# Side-chain substitutions in a minibinder against ZnuA

The surface of ZnuA covered by this binder is formed by several loops and parts of two helices, which present aromatic and aliphatic side chains, exposed backbone and a few acidic groups. ZnuA is the zinc-binding protein of a high-affinity uptake system in Gammaproteobacteria. The binder, a 66-residue miniprotein, lay across this surface with two helices.

Target sequence: MAEQSDKIKAQLAPFKEKGFFVFHDAYGYFNDAYGLKQMGYFTINPLVAPGAKTLAHIKEEIAEHRVNCLFAEPQFTPKVIESLAKGTAVNVGRLDPIGDGVELGANSYANFLQATADSYAQCLSK

Starting binder sequence: MTEKEQIIKYALFAFDNLFGKAKSKEDLEFGKFLMNRFLKRVKDKELRKIIKEKFEKKFKERWKNL

This is the structural model for those sequences.
Amino acid sequence: MAEQSDKIKAQLAPFKEKGFFVFHDAYGYFNDAYGLKQMGYFTINPLVAPGAKTLAHIKEEIAEHRVNCLFAEPQFTPKVIESLAKGTAVNVGRLDPIGDGVELGANSYANFLQATADSYAQCLSK
Amino acid sequence: MTEKEQIIKYALFAFDNLFGKAKSKEDLEFGKFLMNRFLKRVKDKELRKIIKEKFEKKFKERWKNL
């Protein structure tokens, strides 16, 4: 367990200065543990569309070239994320706050942590 | 770690992200939605009850302070 955490820290270390927005604010303890630069989020509740003020703020940060990734979620891939990224250098990634694809079992916690780390790295490495 | 311990640790970490950083009652309601979704994946009834009780306690504690 501690050995895996050190491996994830090393995996994500190159991306500590990379800015990103997540769809839901559901990754705080992970981001704190591994030093990732979450700039904000789109919405609190997936059943409620992001507000105009939130979208304007994200647009501003993209225009200032501060954003490397916008993270959608498999369950809630709103067209607004794709629209914001269109015509920009911003990459669209995927994060899953509860790891629906992770099989519950003897390795499920370790697999969830690694899947989250891989998802971050896949987008942030671009 | 046993299989049950792994599943409990997974559930606690995932939902600590939602409940421990919650800034509003809406955040907590979203976390409860995700908890219910996760509990449907847990087939062992005793394990499901243990996980549910832990999150209900944390939900109530956070609700009082928001």
């Amino acid at each position: 367990m501690a050995e895996q955490s050190d491996k994830i820290k090393a995996q994500l270390a190159p991306f500590k200065e990379k800015g990103f927005f997540v769809f839901h604010d559901a990754y705080g303890y992970f981001n704190d543990a591994y030093g990732l630069k979450q700039m904000g989020y789109f919405t609190i509740n997936p059943l409620v569309a992001p507000g105009a003020k939130t979208l304007a703020h994200i647009k501003e940060e993209i225009a200032e070239h501060r954003v490397n990734c916008l993270f959608a979620e498999p369950q809630f891939t709103p067209k607004v994320i794709e629209s914001l990224a269109k015509g920009t250098a911003v990459n669209v990634g995927r994060l899953d706050p509860i790891g629906d694809g992770v099989e519950l079992g003897a390795n499920s916690y370790a697999n969830f942590l690694q899947a989250t780390a891989d998802s971050y790295a896949q987008c942030l490495s671009k | 770690m046993t299989e049950k311990e792994q599943i409990i640790k997974y559930a606690l970490f995932a939902f600590d992200n939602l409940f421990g950083k919650a800034k509003s009652k809406e955040d907590l309601e979203f976390g409860k939605f995700l908890m219910n979704r996760f509990l449907k994946r847990v087939k062992d009834k005793e394990l499901r009850k243990i996980i549910k009780e832990k999150f209900e306690k944390k939900f109530k504690e956070r609700w009082k302070n928001l």

All structures were modelled, and every effect on binding was judged from those models rather than measured. Each trial was compared with the parent sequence, the best design up to that point. Substitutions always refer to the binder, and ZnuA residues are marked as the target's.

## D27→Y/F38→T

The first trial, D27→Y/F38→T in helix 2, left predicted binding essentially unchanged, and the parent sequence was kept. Y27 reached target D25 as well as I44, whereas the smaller T38 lost target L104 and only grazed I98. A gain may have offset a loss, or neither may have mattered much.

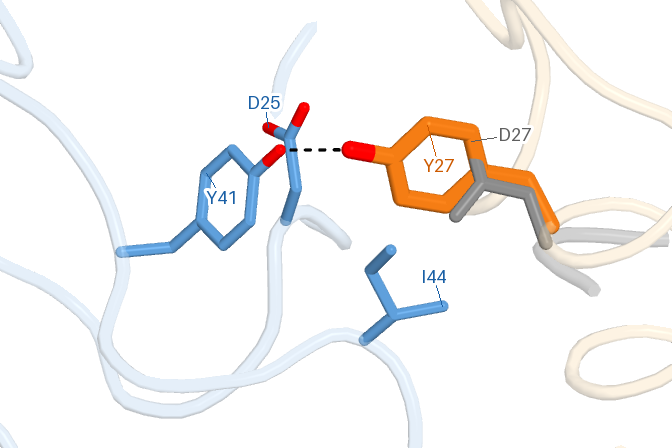
D27→Y beside target D25, Y41 and I44, with the old side chain in gray, the new one in orange and target residues in blue. Throughout, dashed lines are the polar contacts of just the one model drawn; a bond that most other predictions lack is treated as absent in the text.

## K9→Y/F13→I/K21→I

K9→Y/F13→I/K21→I, all in helix 1, was predicted to destabilize the complex, and the variant could not be placed reliably. In the parent sequence, F13 lay among target Y29, F30, Y109, F112 and L113, and K21 paired with target D32. Isoleucine offers neither a ring nor a charge, so either loss could have contributed.

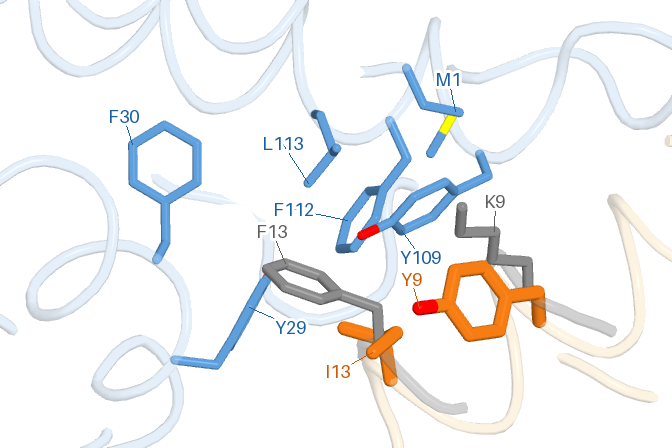
F13→I and K9→Y near target Y29, F30, Y109, F112 and L113.

## F13→Y/G20→D

The calculation favored F13→Y/G20→D, which became the parent sequence. Y13 stayed in the hydrophobic cluster, and its hydroxyl allowed a hydrogen bond to the backbone of target F30. Where glycine had hardly reached target Y29, D20 rested against it and formed a hydrogen bond. Both helix 1 substitutions added a polar contact, so credit could not be divided.

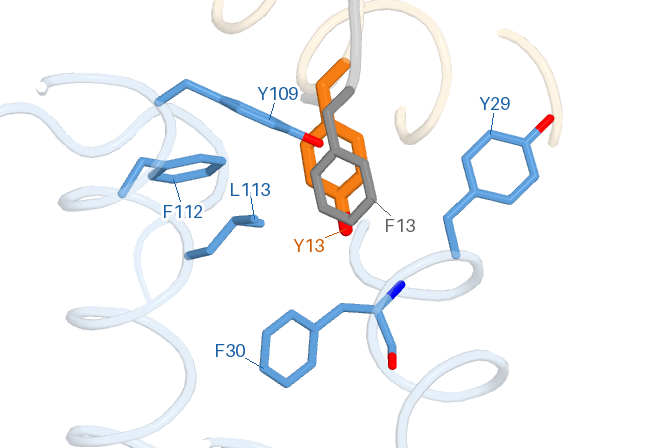
F13→Y among target Y29, F30, Y109, F112 and L113.

## E3→D/D16→E/F30→L

E3→D/D16→E/F30→L was computed to be strongly unfavorable. D3 retained target G105 and A106, but E16 nearly lost target Y29. In helix 2, L30 kept target H24 and P46 without reaching F76, as the larger ring had. The salt bridge from binder R41 to target D100 also disappeared, suggesting several accumulated losses.

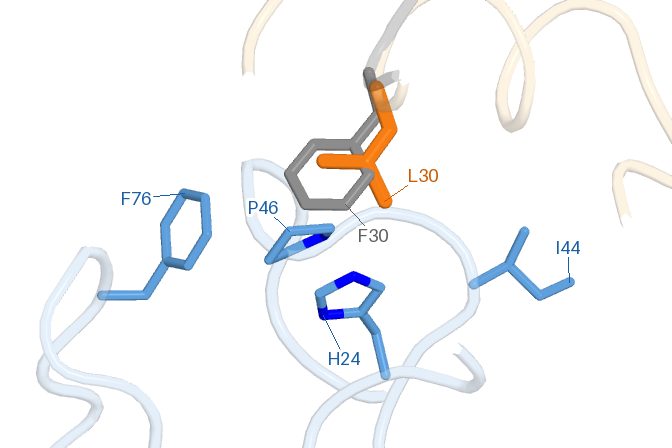
F30→L near target H24, P46 and F76.

## K9→M/L34→F/F38→S

With K9→M/L34→F/F38→S, the design was far inferior by the score, and its placement was uncertain. Binder K9 had contacted target Y109, L34 target P97 and I98, and F38 target L104. Phenylalanine may have crowded position 34 while serine removed hydrophobic surface, but no dependable model confirmed this.

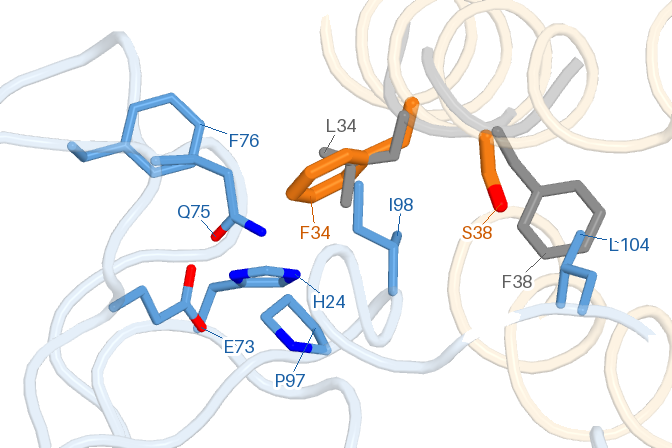
L34→F and F38→S near target P97, I98 and L104.

## E3→F/Q6→K

At the start of helix 1, E3→F/Q6→K was predicted to weaken binding. F3 still touched target G105 and A106, and K6 still touched target A106. The losses lay elsewhere: binder Y10 parted from target I98 and V102, and binder R37 from target I98, perhaps through a small shift of the binder.

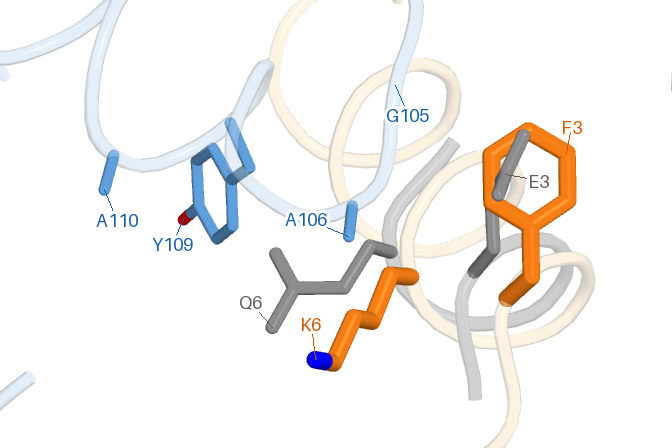
Q6→K and E3→F beside target G105, A106 and Y109.

## E3→D/A14→R/F38→L

E3→D/A14→R/F38→L was heavily disfavored by the calculation and yielded no trustworthy binding arrangement. Binder A14 had sat just within reach of target P97. A long, charged arginine probably fitted poorly in this hydrophobic neighborhood, although it was not tested alone.

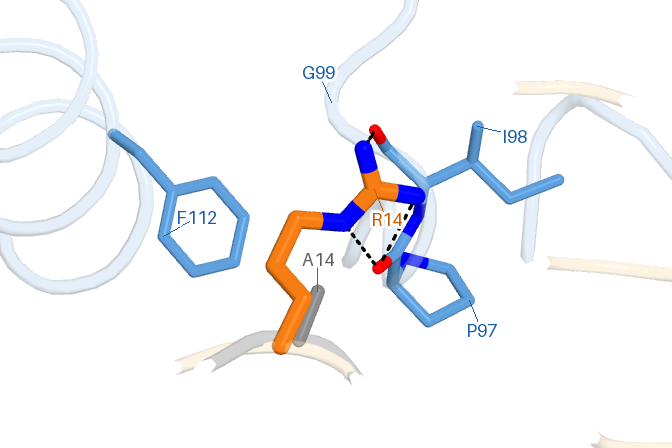
A14→R near target P97, I98 and F112.

## K9→V/D20→W/D27→E

K9→V/D20→W/D27→E was predicted to destabilize the complex severely. V9 and E27 preserved the contacts with target Y109 and I44, respectively. W20 remained against target Y29 but lost the aspartate's hydrogen bond, and binder R37 no longer rested on target D100. These modest differences did not fully explain so large an effect.

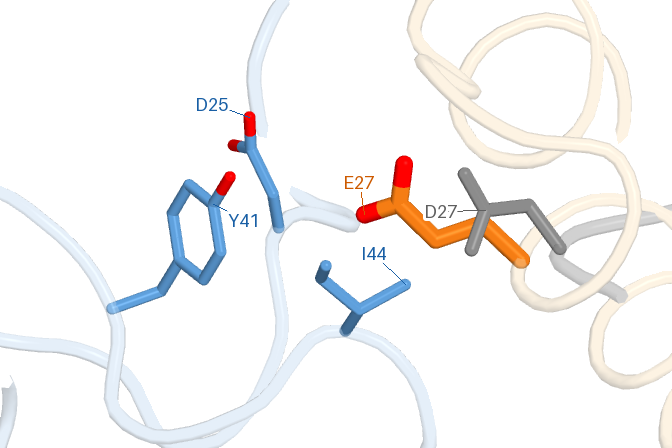
D27→E beside target D25, Y41 and I44.

## F15→A/S24→T/F30→Y

F15→A/S24→T/F30→Y was computed to be favorable and was carried forward. Positions 15 and 24 had no persistent target contact before or after. Y30 kept target H24, P46 and F76 and added L47, while binder L34 gained target Q75. The extended ring was the likeliest contributor, though not isolated, and the gain came despite R41 losing its salt bridge to target D100.

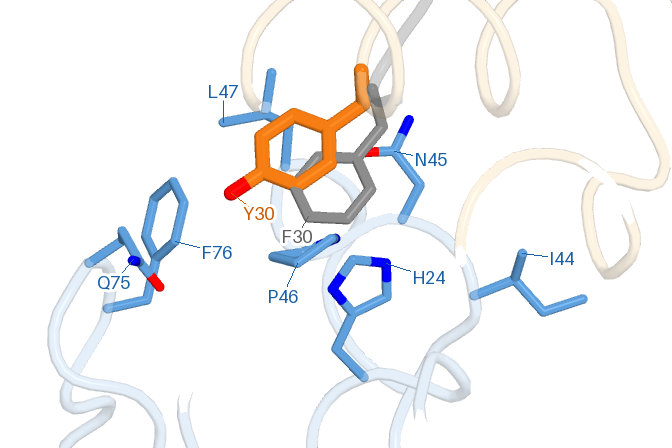
F30→Y among target H24, P46, L47 and F76.

## K21→G/D27→E/F33→Y

K21→G/D27→E/F33→Y proved superior by the score and supplied the next parent sequence. Glycine largely gave up the contact of K21 with target D25, and K23 in the binder's loop formed a salt bridge to that aspartate. E27 stayed on target I44, Y33 made no lasting contact, and Y30 lost target F76. Removing one lysine may have let the other pair with the acid.

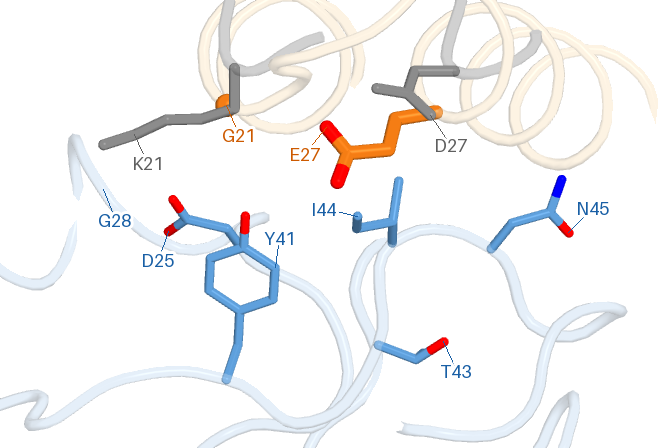
D27→E and K21→G near target D25, G28 and I44.

## Q6→M/Y13→K/L18→P

A large weakening of binding was predicted for Q6→M/Y13→K/L18→P. M6 lacked the hydrogen bond that glutamine had made to the backbone of target Y109. K13 lost target F112, L113 and the bond to the F30 backbone, retaining only Y109. P18 still touched target A26, but proline may have distorted helix 1.

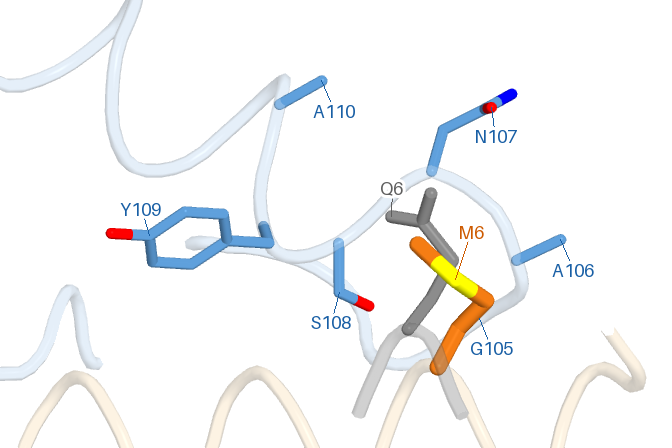
Q6→M beside target A106 and Y109.

## E3→D/Y30→F/L34→V

The calculation disfavored E3→D/Y30→F/L34→V. Although D3 gained a hydrogen bond to the backbone of target A106, F30 exchanged target H24 for F76, and the shorter V34 kept target I98 but lost Q75. Binder R37 also lost its salt bridge to target D100, so the changes along helix 2 seemed to outweigh the gain.

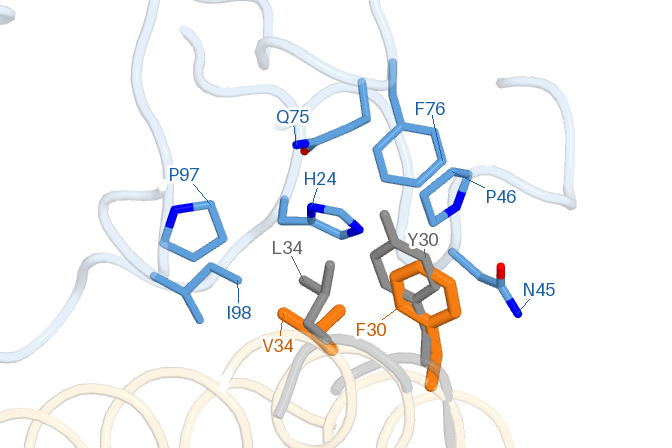
Y30→F and L34→V near target H24, P46, Q75, F76 and I98.

## D20→M/R41→V

D20→M/R41→V was computed to be highly unfavorable. R41, in helix 2, had hydrogen-bonded to the backbone of target I98, G99 and V102, as suits a guanidinium group facing loop carbonyls. Valine retained only the contact with target L104. M20 also lost the hydrogen bond to target Y29, so both substitutions removed polar anchors.

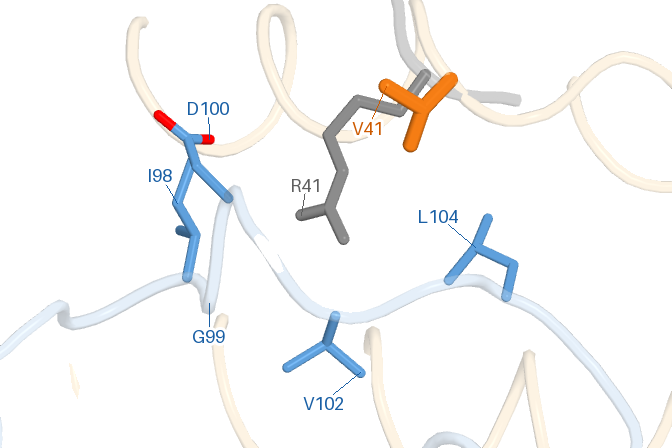
R41→V beside target I98, G99, D100, V102 and L104.

## Y10→P/E27→K/F38→G

By the score, Y10→P/E27→K/F38→G was far inferior. Y10 had hydrogen-bonded to the backbone of target I98 and G99 and touched six target residues, of which proline kept only S108, Y109 and F112. G38 lost target L104, and both proline and glycine tend to weaken helices. A new bond from K27 to the backbone of target D25 evidently did not compensate.

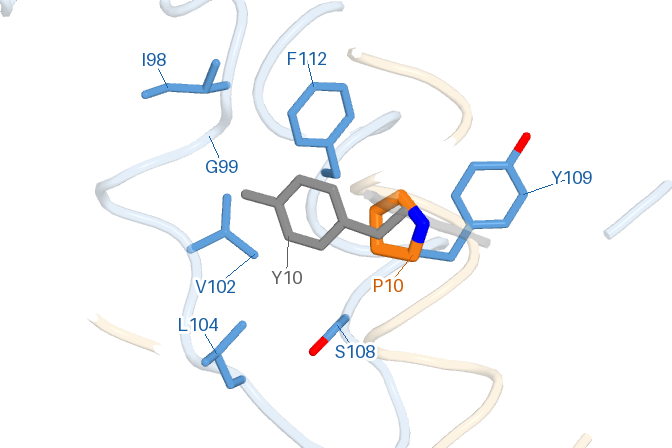
Y10→P among target I98, G99, V102, L104, Y109 and F112.

## D16→Q/E27→S/R41→E

D16→Q/E27→S/R41→E was predicted to weaken binding. Q16 gained a hydrogen bond to target Y29, and S27 one to the backbone of target I44. E41, however, lost all of the arginine's backbone bonds and brought a negative charge near target D100, which probably cost more than the new bonds returned.

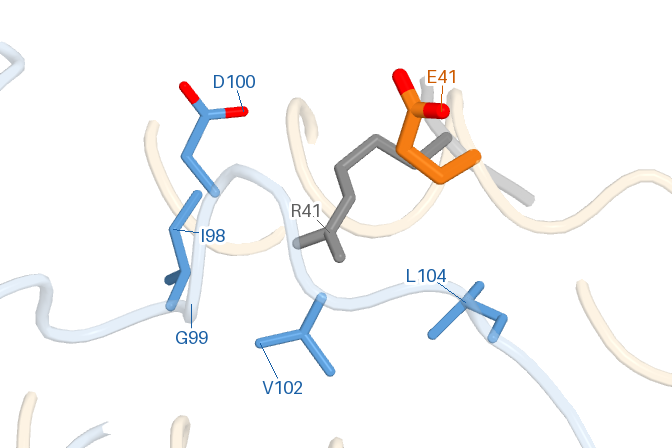
R41→E beside target I98, G99, D100, V102 and L104.

## Y13→F/N17→D/N36→D

Strong destabilization was predicted for Y13→F/N17→D/N36→D. F13 touched more of the hydrophobic cluster but lost the hydrogen bond to the backbone of target F30. D17 kept the asparagine's contacts, including bonds to the backbone of target G28 and Y29, and position 36 stayed off the target. The missing hydroxyl or a charge in the interface may have been responsible, but the contacts left the magnitude unexplained.

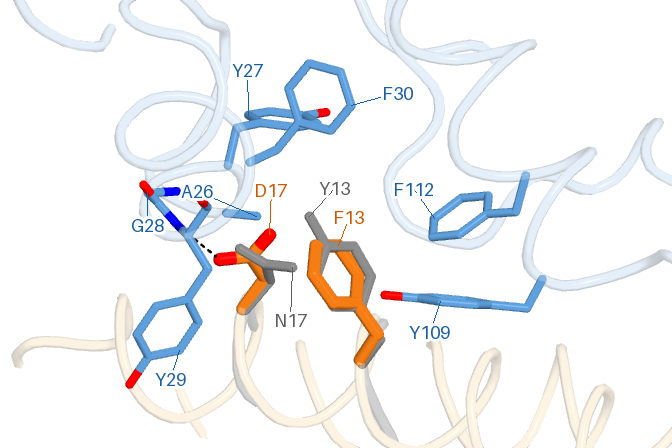
N17→D and Y13→F near target G28, Y29, F30, Y109 and F112.

## D20→G/K23→G/Y30→F

D20→G/K23→G/Y30→F was disfavored by the calculation. The glycines eliminated the hydrogen bond to target Y29 and the salt bridge to target D25, while F30 again traded target H24 for F76. Each substitution removed a contact present in the parent sequence, and their costs could not be separated.

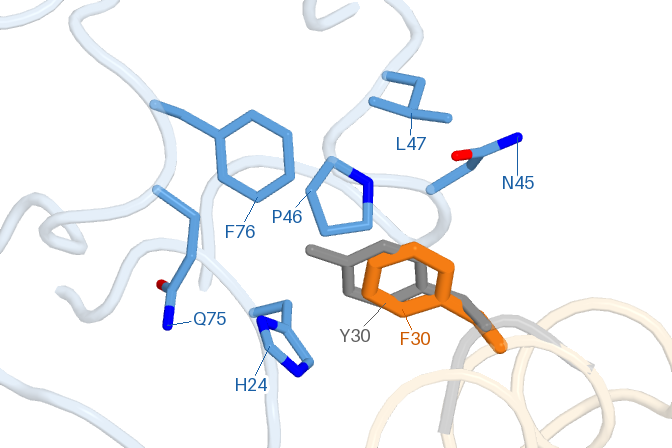
Y30→F near target H24, P46 and F76.

## Q6→N/R41→F

For Q6→N/R41→F, the computed effect was very unfavorable, and no reliable placement emerged. Both original side chains had hydrogen-bonded to target backbone. Asparagine may have been too short to reach target Y109, and a phenylalanine side chain cannot donate hydrogen bonds to the loop around target G99.

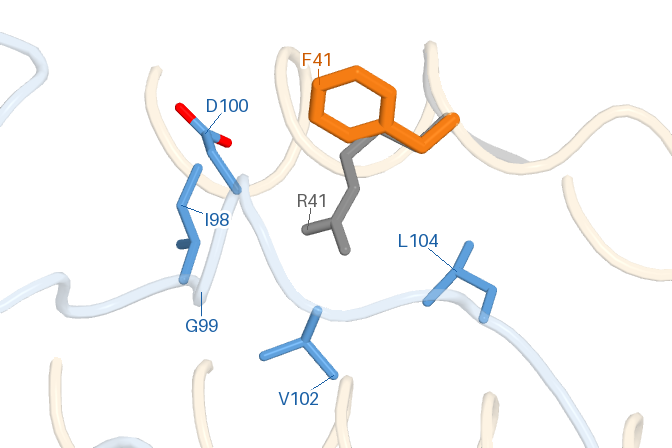
R41→F, laid onto the earlier design's pose, beside target I98, G99, D100 and V102.

## K9→Y/K23→L/T24→L

K9→Y/K23→L/T24→L was inferior by the score. Y9 touched target Y109 as lysine had, and L24 made firmer contact with target I44. L23, however, gave up the salt bridge to target D25, and binder R41 moved one backbone bond from target I98 to D100. Added hydrophobic surface apparently did not replace the ion pair.

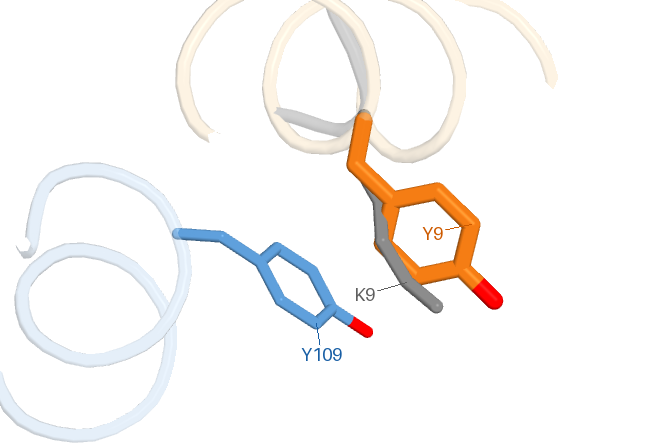
K9→Y beside target Y109.

## The resulting design

The best design came from the tenth trial and carried F13→Y/F15→A/G20→D/K21→G/S24→T/D27→E/F30→Y/F33→Y. It was far superior to the start by the score, and its interface was predicted with confidence.

Final binder sequence: MTEKEQIIKYALYAADNLFDGAKTKEELEYGKYLMNRFLKRVKDKELRKIIKEKFEKKFKERWKNL

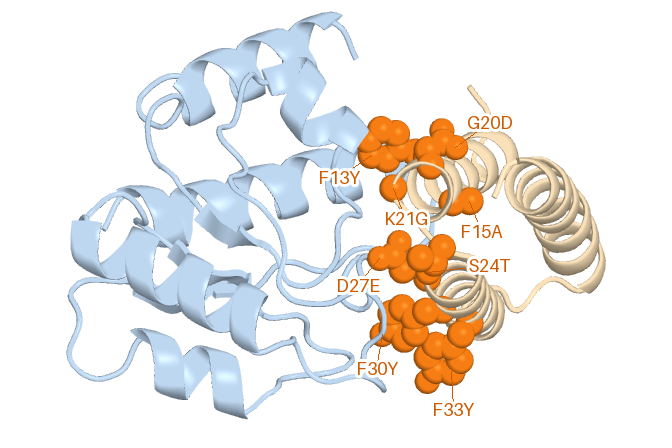
The whole final complex, with the target in pale blue, the binder in pale orange and side chains that differ from the start as orange spheres.

## What the predictions favor on this surface

Because substitutions were always tested together, preferences at single positions remained inferences. The predictions favored side chains that combined packing with hydrogen bonds to the target's backbone. In helix 1, these were Y10 and Y13 around target Y109 and F112, supported by the neutral amides Q6 and N17. In helix 2, R41 engaged the loop from target I98 to V102, and every variant replacing it was predicted to bind more weakly.

Around this core, the calculations favored D20 against target Y29, K23 opposite target D25, tyrosine at position 30 against target H24 and P46, and leucine at 34 on target I98. Binder R37 paired with target D100. Position 27 accepted several side chains, and threonine at 38 was tolerated in one combination.

The changes to avoid, on these predictions, were loss of the ring at 10 or 13, proline within helix 1, a bulky charged residue at 14, and hydrophobic replacements for the polar contacts at 6, 20, 23 and 41.